Biochemist: How does a nanobody grip a site where greasy leucine and phenylalanine side chains sit among charged residues and glycine-rich loops?

The target is a bacterial OsmC family protein: MSLAEVTFPGGKKVDVDIKGLKVKTDQPKLSGGDGTAPSPFDLFFASIASCSGFYALSFCQSKGIETEGLKVSLDVDKDEEKGLISKINIEVTLPEQFPDKYKDAILRSIDLCTVKKNILNAPDFNLELK

The starting nanobody is: QVQLVESGGGLVQPGGSLRLSCAASRSSFSGDNVGWYRQAPGKERESVASHLFNGALYYADSVKGRFTISRDNAKNTVYLQMNSLKPEDTAVYYCTTESFTSREQSWGQGTQVTVSS

The two are predicted to dock like this:
Amino acid sequence: MSLAEVTFPGGKKVDVDIKGLKVKTDQPKLSGGDGTAPSPFDLFFASIASCSGFYALSFCQSKGIETEGLKVSLDVDKDEEKGLISKINIEVTLPEQFPDKYKDAILRSIDLCTVKKNILNAPDFNLELK
Amino acid sequence: QVQLVESGGGLVQPGGSLRLSCAASRSSFSGDNVGWYRQAPGKERESVASHLFNGALYYADSVKGRFTISRDNAKNTVYLQMNSLKPEDTAVYYCTTESFTSREQSWGQGTQVTVSS
């Protein structure tokens, strides 16, 4: 049983069934798609942002801190020479009532993001035809 | 905010060549996807060629093998080399950029390409 399986509903769309849940992807118009869903590369950023958000959320829940006003945003710096991302910037906006004593602790918690860990310790890739 | 200016259009006989240029002012193409669209009279604007920030290239089937897109980030300029031109290539050619963060497209004013004997 595969972790994820893809289907091809037409055009440049590639849908992913992962653990019984469906994720839609498309390509932007400049790449020949219809722009109707995030690209696979957009999902790479979405995985980082949502993982960071989950750690921020879990921290607040564990301390009984209300999450109204909690925001996590992601932006990037690009290396055009290599066609790669050179820096991923994650910004956290804390709720107004967030205790000062926890400000360093929540940042340390967010830094434990599993997606980030697997990027910094990249897995091997294996490609086969069946 | 980004202003795009196309140049290099003109009248050419079938089989001829033209090189289109698109220069951006006020801001860089750096990190954006860039491309060329065209619009023939009475038709919808259609994608012609794209040069993505990661170096990937995309071409419409109707122009593959005849057109080549390139970019020079130092000059903030994108080019479209058009060879083996056909009457069907007659159109206004537009340069466009797509913001990496917003997917918002910016457009130039267009340059006319006419392929006729």

Structural biologist: At the start, binder Asn33, Ser50, Leu52 and Glu98 surround the target's loop residue Leu30. CDR1 hydrogen-bonds to target Lys78 and Glu80, while binder Phe53 and Phe100 reach the target's helical Phe41 and Phe45. Numbering is sequential along each chain, not by antibody convention. Every structure and outcome here is computed, with no measurement behind it.

Biochemist: What about changing binder tyrosine 58 to glutamine and glutamate 98 to tryptophan?

Structural biologist: Tyr58 in CDR2 rests on target Gly32, and Glu98 in CDR3 on target Leu30. The pair ranks lower, so the start remains the incumbent, our best so far. No reliable pose emerges to explain why.

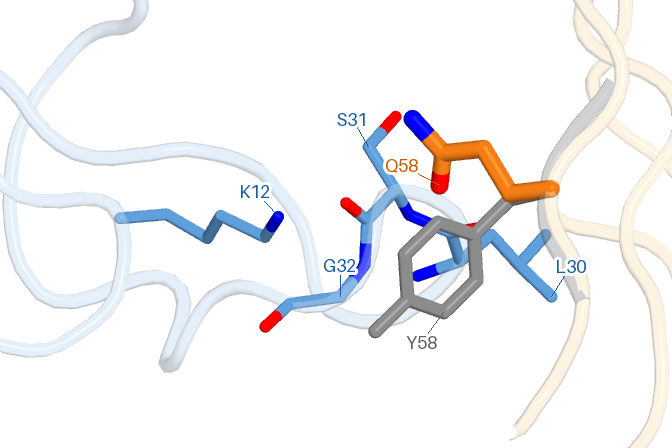
Tyrosine 58 to glutamine, overlaid on the earlier pose, with the old side chain gray, the new orange, and target Leu30, Ser31 and Gly32 blue. The close-ups each come from a single predicted structure, whose polar contacts are dashed; a bond that most other predictions lack is treated as absent in the text.

Biochemist: And glycine 31 to leucine, aspartate 32 to histidine and phenylalanine 53 to tryptophan?

Structural biologist: In CDR1, Gly31's backbone hydrogen-bonds to target Lys78 and Glu80, and Asp32 grazes Lys78. CDR2's Phe53 lies against target Phe41 and Lys78. This predicted gain becomes the incumbent. Leu31 meets target Val76 and Lys78, while His32 has no stable contact. Trp53 keeps its predecessor's partners, adding target Leu84, Ile85 and a backbone hydrogen bond to Lys78. More buried hydrophobic surface probably helps, though no substitution is isolated.

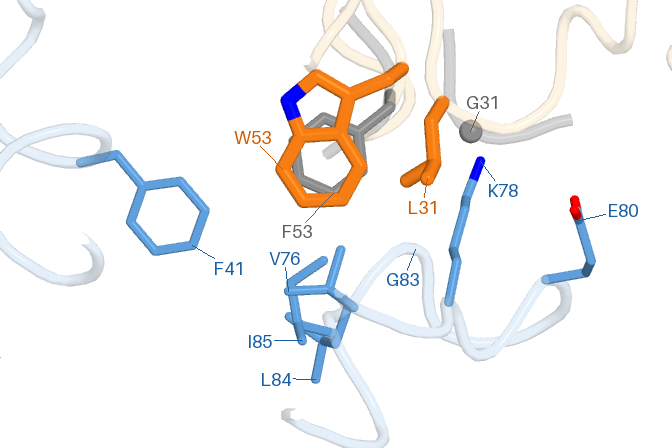
Phenylalanine 53 to tryptophan and glycine 31 to leucine, with target Phe41, Val76, Lys78 and Ile85.

Biochemist: From there, leucine 52 to tryptophan and glutamine 105 to tryptophan?

Structural biologist: CDR2's Leu52 touches target Leu30, and CDR3's Gln105 touches target Lys29. The variant ranks far lower and cannot be placed confidently. Two bulky rings may crowd that loop.

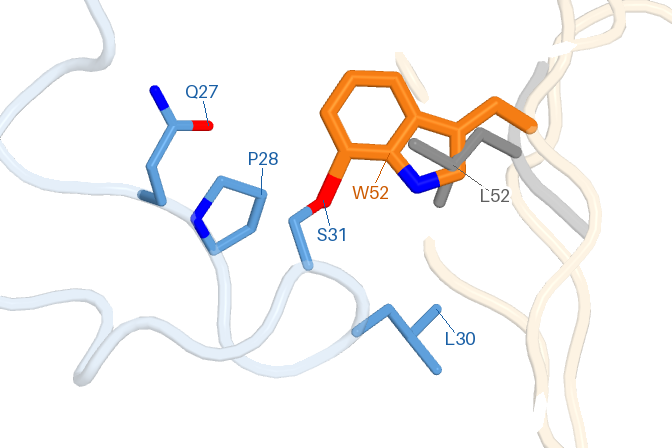
Leucine 52 to tryptophan, with target Pro28, Leu30 and Ser31.

Biochemist: How about serine 30 to threonine, serine 50 to methionine and arginine 103 to histidine?

Structural biologist: All three make hydrogen bonds to the target: Ser30 to Glu80 and, through backbone, Lys78; Ser50 to Leu30's backbone; Arg103 to Gly35's backbone. The predicted loss is large, with no dependable pose. Methionine lacks serine's hydroxyl, which may contribute.

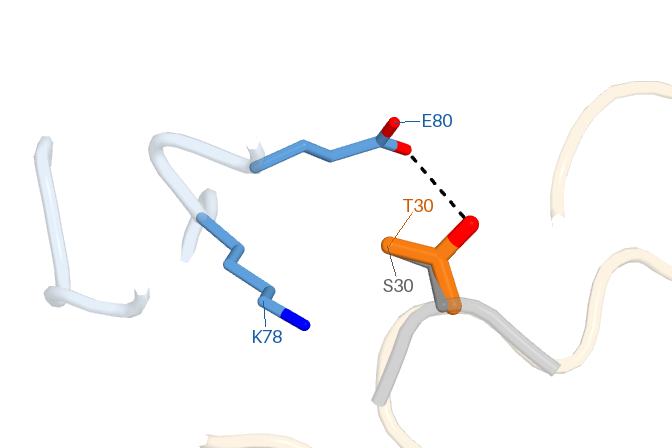
Serine 30 to threonine, with target Lys78 and Glu80.

Biochemist: Within CDR2, serine 50 to leucine, leucine 52 to phenylalanine and asparagine 54 to glutamine?

Structural biologist: The first two contact target Leu30, and Asn54 brushes target Gly83. By the model, this variant is much less likely to bind. Its placement is uncertain, so crowding around Leu30 is only a guess.

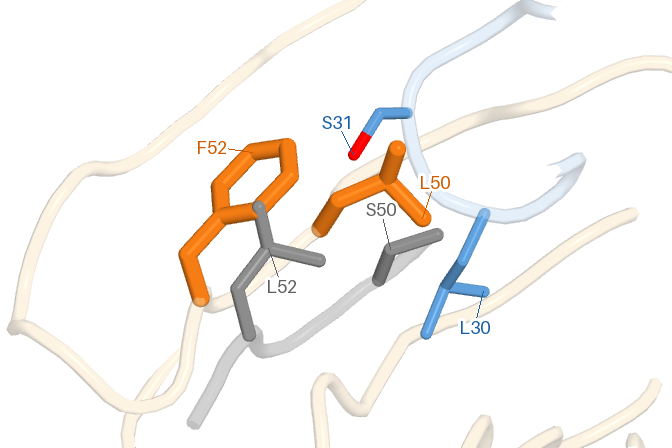
Leucine 52 to phenylalanine and serine 50 to leucine, with target Leu30 and Ser31.

Biochemist: What of serine 30 to tyrosine with serine 50 to isoleucine?

Structural biologist: These serines bond to target Glu80 and Leu30, respectively. Replacing them is predicted to be harmful. Tyr30 leans on target Lys78, keeping the backbone bond, and Ile50 on Leu30, but both original side-chain hydrogen bonds vanish. Packing apparently fails to compensate.

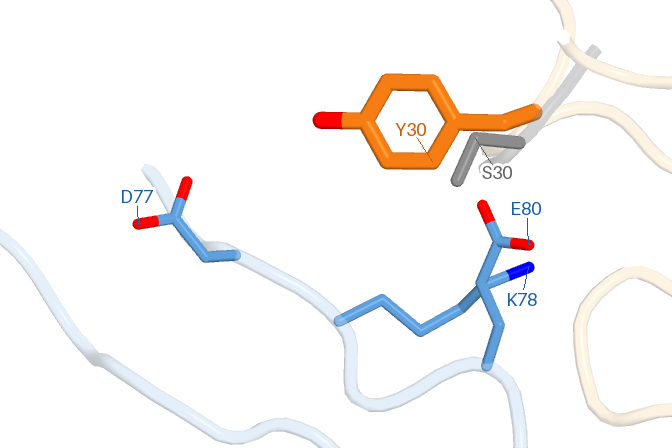
Serine 30 to tyrosine, with target Asp77, Lys78 and Glu80.

Biochemist: Leucine 52 to tyrosine, tyrosine 58 to serine and threonine 101 to phenylalanine?

Structural biologist: Leu52 sits against target Leu30, Tyr58 now skims target Leu30 and Ser31, and Thr101 grazes target Asp75. This trial ranks far lower, without a trustworthy pose. A ring at 52 is again a suspect, though never tested alone.

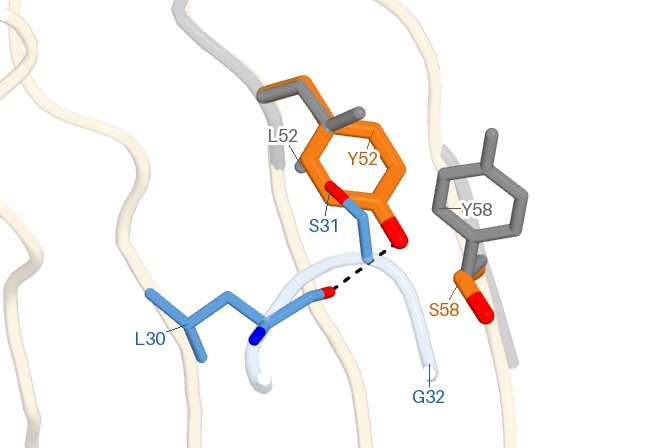
Leucine 52 to tyrosine and tyrosine 58 to serine, with target Leu30, Ser31 and Gly32.

Biochemist: In CDR1, serine 30 to tryptophan and valine 34 to tyrosine?

Structural biologist: Ser30 bonds to target Lys78 and Glu80, while Val34 hardly reaches target Leu30. The result is expected to be a much weaker binder. Its contacts are unresolved, but added bulk or the lost serine hydroxyl could matter.

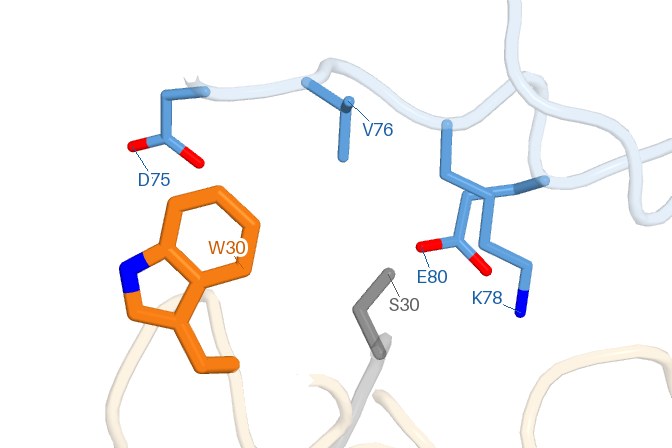
Serine 30 to tryptophan, overlaid on the earlier pose, with target Val76, Lys78 and Glu80.

Biochemist: And serine 30 to threonine with phenylalanine 100 to isoleucine?

Structural biologist: Ser30 holds those same bonds, and CDR3's Phe100 covers target Phe41, Phe45 and Val76. It is a predicted loss. Thr30 keeps both bonds, but Ile100 only brushes target Asp42 and Phe45, and binder Arg103 loses its bond. Isoleucine's branching near the backbone may fit poorly.

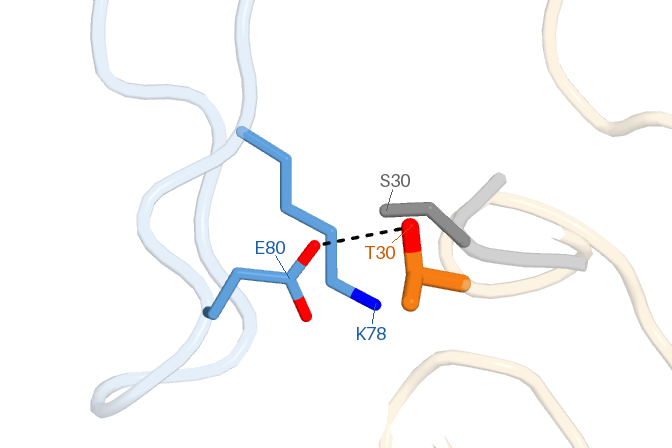
Serine 30 to threonine, with target Lys78 and Glu80.

Biochemist: What about leucine 31 to glycine, glycine 35 to leucine, serine 50 to asparagine and leucine 52 to valine?

Structural biologist: Leu31 rests on target Val76 and Lys78. The others adjoin target Leu30, binder Gly35 only marginally. The combination ranks far lower, and with no credible pose I cannot divide the blame.

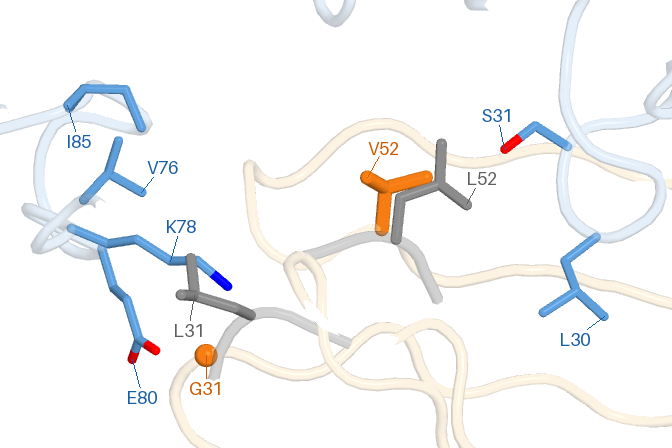
Leucine 31 to glycine and leucine 52 to valine, with target Leu30, Ser31, Val76 and Lys78.

Biochemist: Leucine 31 to glycine, this time with valine 34 to leucine and glutamate 98 to arginine?

Structural biologist: Leu31 and Val34 sit as before. Glu98 touches target Pro28 and Leu30 and hydrogen-bonds to the backbone of target Lys29 and Leu30. This is predicted to be very harmful, and no pose is convincing. Arginine cannot accept hydrogen bonds as glutamate does, and glycine surrenders packing; either might contribute.

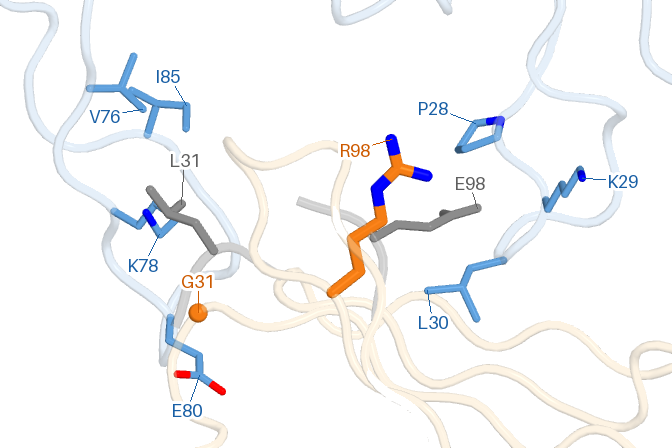
Leucine 31 to glycine and glutamate 98 to arginine, with target Lys29, Leu30, Val76 and Lys78.

Biochemist: Tyrosine 58 to leucine and phenylalanine 100 to leucine?

Structural biologist: Tyr58 skims target Leu30 and Ser31, and Phe100 covers target Phe41, Phe45 and Val76. The pair ranks higher and becomes the incumbent. Binder Leu58 and Leu52 now press on Ser31, while Leu100 retains only Phe41. A closer fit at the loop may outweigh the lost coverage.

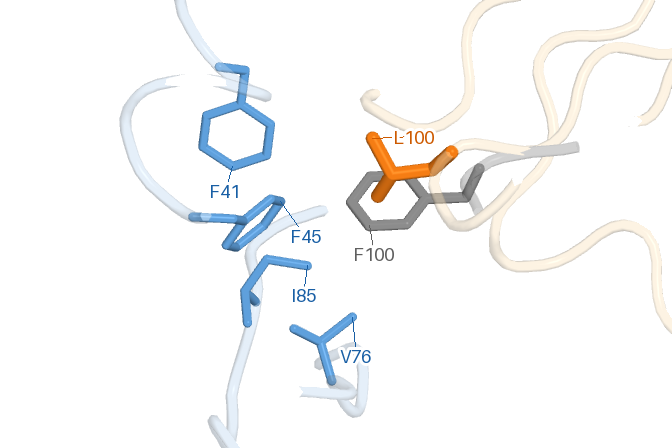
Phenylalanine 100 to leucine, with target Phe41, Phe45, Val76 and Ile85.

Biochemist: On that background, serine 30 to asparagine and asparagine 54 to aspartate?

Structural biologist: Ser30 still bonds to target Lys78 and Glu80, and Asn54 grazes target Gly83. The model finds this less likely to bind. Asn30 shifts to Glu80 and Gly83, bonding to Glu80's backbone, while binder Asn73 loses its Glu80 bond and Asp54 has no lasting partner. The disturbed polar network may be responsible.

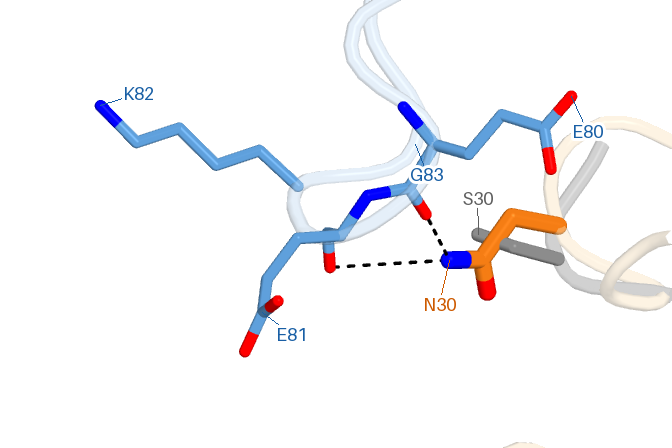
Serine 30 to asparagine, with the old binder overlaid on the new pose, beside target Glu80 and Gly83.

Biochemist: In CDR3, arginine 103 to threonine and glutamine 105 to glutamate?

Structural biologist: Arg103 bonds to target Gly35's backbone, and Gln105 now just brushes target Lys29. The substitutions are predicted to be harmless, ranking about level, so the incumbent stays. Neither new residue holds a contact, suggesting that the old ones contribute little.

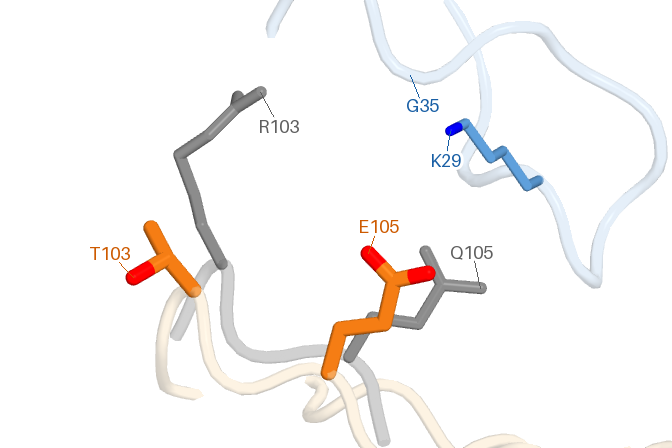
Glutamine 105 to glutamate and arginine 103 to threonine, with target Lys29 and Gly35.

Biochemist: And leucine 52 to threonine, asparagine 54 to leucine, glutamate 98 to glutamine and serine 99 to alanine?

Structural biologist: On the target, Leu52 touches Leu30 and Ser31, Asn54 grazes Gly83, and Glu98 lies along Pro28 to Leu30, bonding to the backbone. Ser99 has no regular partner. This set ranks higher and is kept. Thr52 retains Ser31, Leu54 reaches target Phe41, Gln98 only skims the loop, and Ala99 stays unengaged. Leu54's hydrophobic contact may help, but binder Leu100 leaves Phe41 and other packing is lost, so contacts explain the gain only partly.

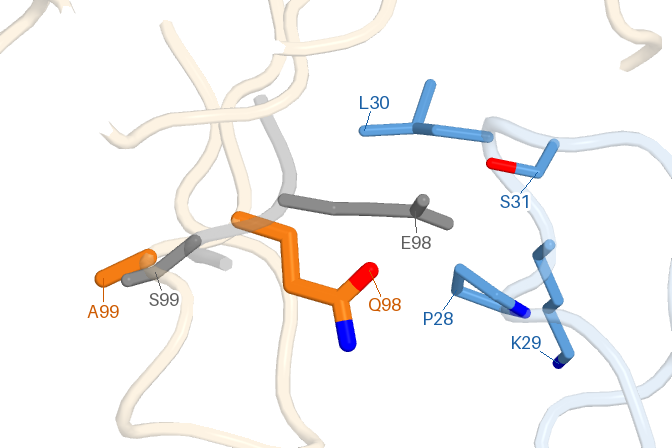
Glutamate 98 to glutamine and serine 99 to alanine, with target Pro28, Lys29, Leu30 and Ser31.

Biochemist: Which design is best overall?

Structural biologist: That one, combining the substitutions of trials 2, 12 and 15. It ranks far higher than the start, with a moderately confident predicted interface.

Its sequence is: QVQLVESGGGLVQPGGSLRLSCAASRSSFSLHNVGWYRQAPGKERESVASHTWLGALLYADSVKGRFTISRDNAKNTVYLQMNSLKPEDTAVYYCTTQALTSREQSWGQGTQVTVSS

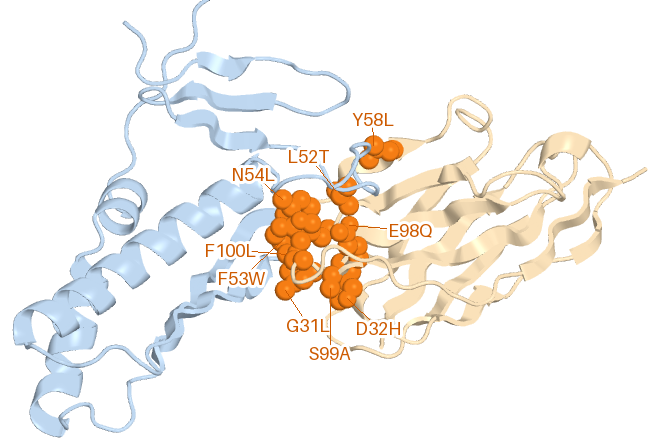
The final complex, with the target pale blue, the binder pale orange and side chains differing from the start as orange spheres.

Biochemist: So what does this target want?

Structural biologist: Substitutions come in groups here, so each preference is an inference. The predictions favor hydrophobic binder residues, Leu31, Trp53 and Leu54, across target Phe41, Lys78 and Ile85, with Thr52 and Leu58 against target Ser31. They also favor small hydrogen-bonding serines at binder positions 30 and 50, facing target Glu80 and Leu30's backbone. In the binder, leucine is accepted at 100, and glutamate or glutamine at 98. The predictions disfavor designs that replace either serine, return 31 to glycine, or carry aromatic rings at 52, isoleucine at 100, or tryptophan or arginine at 98.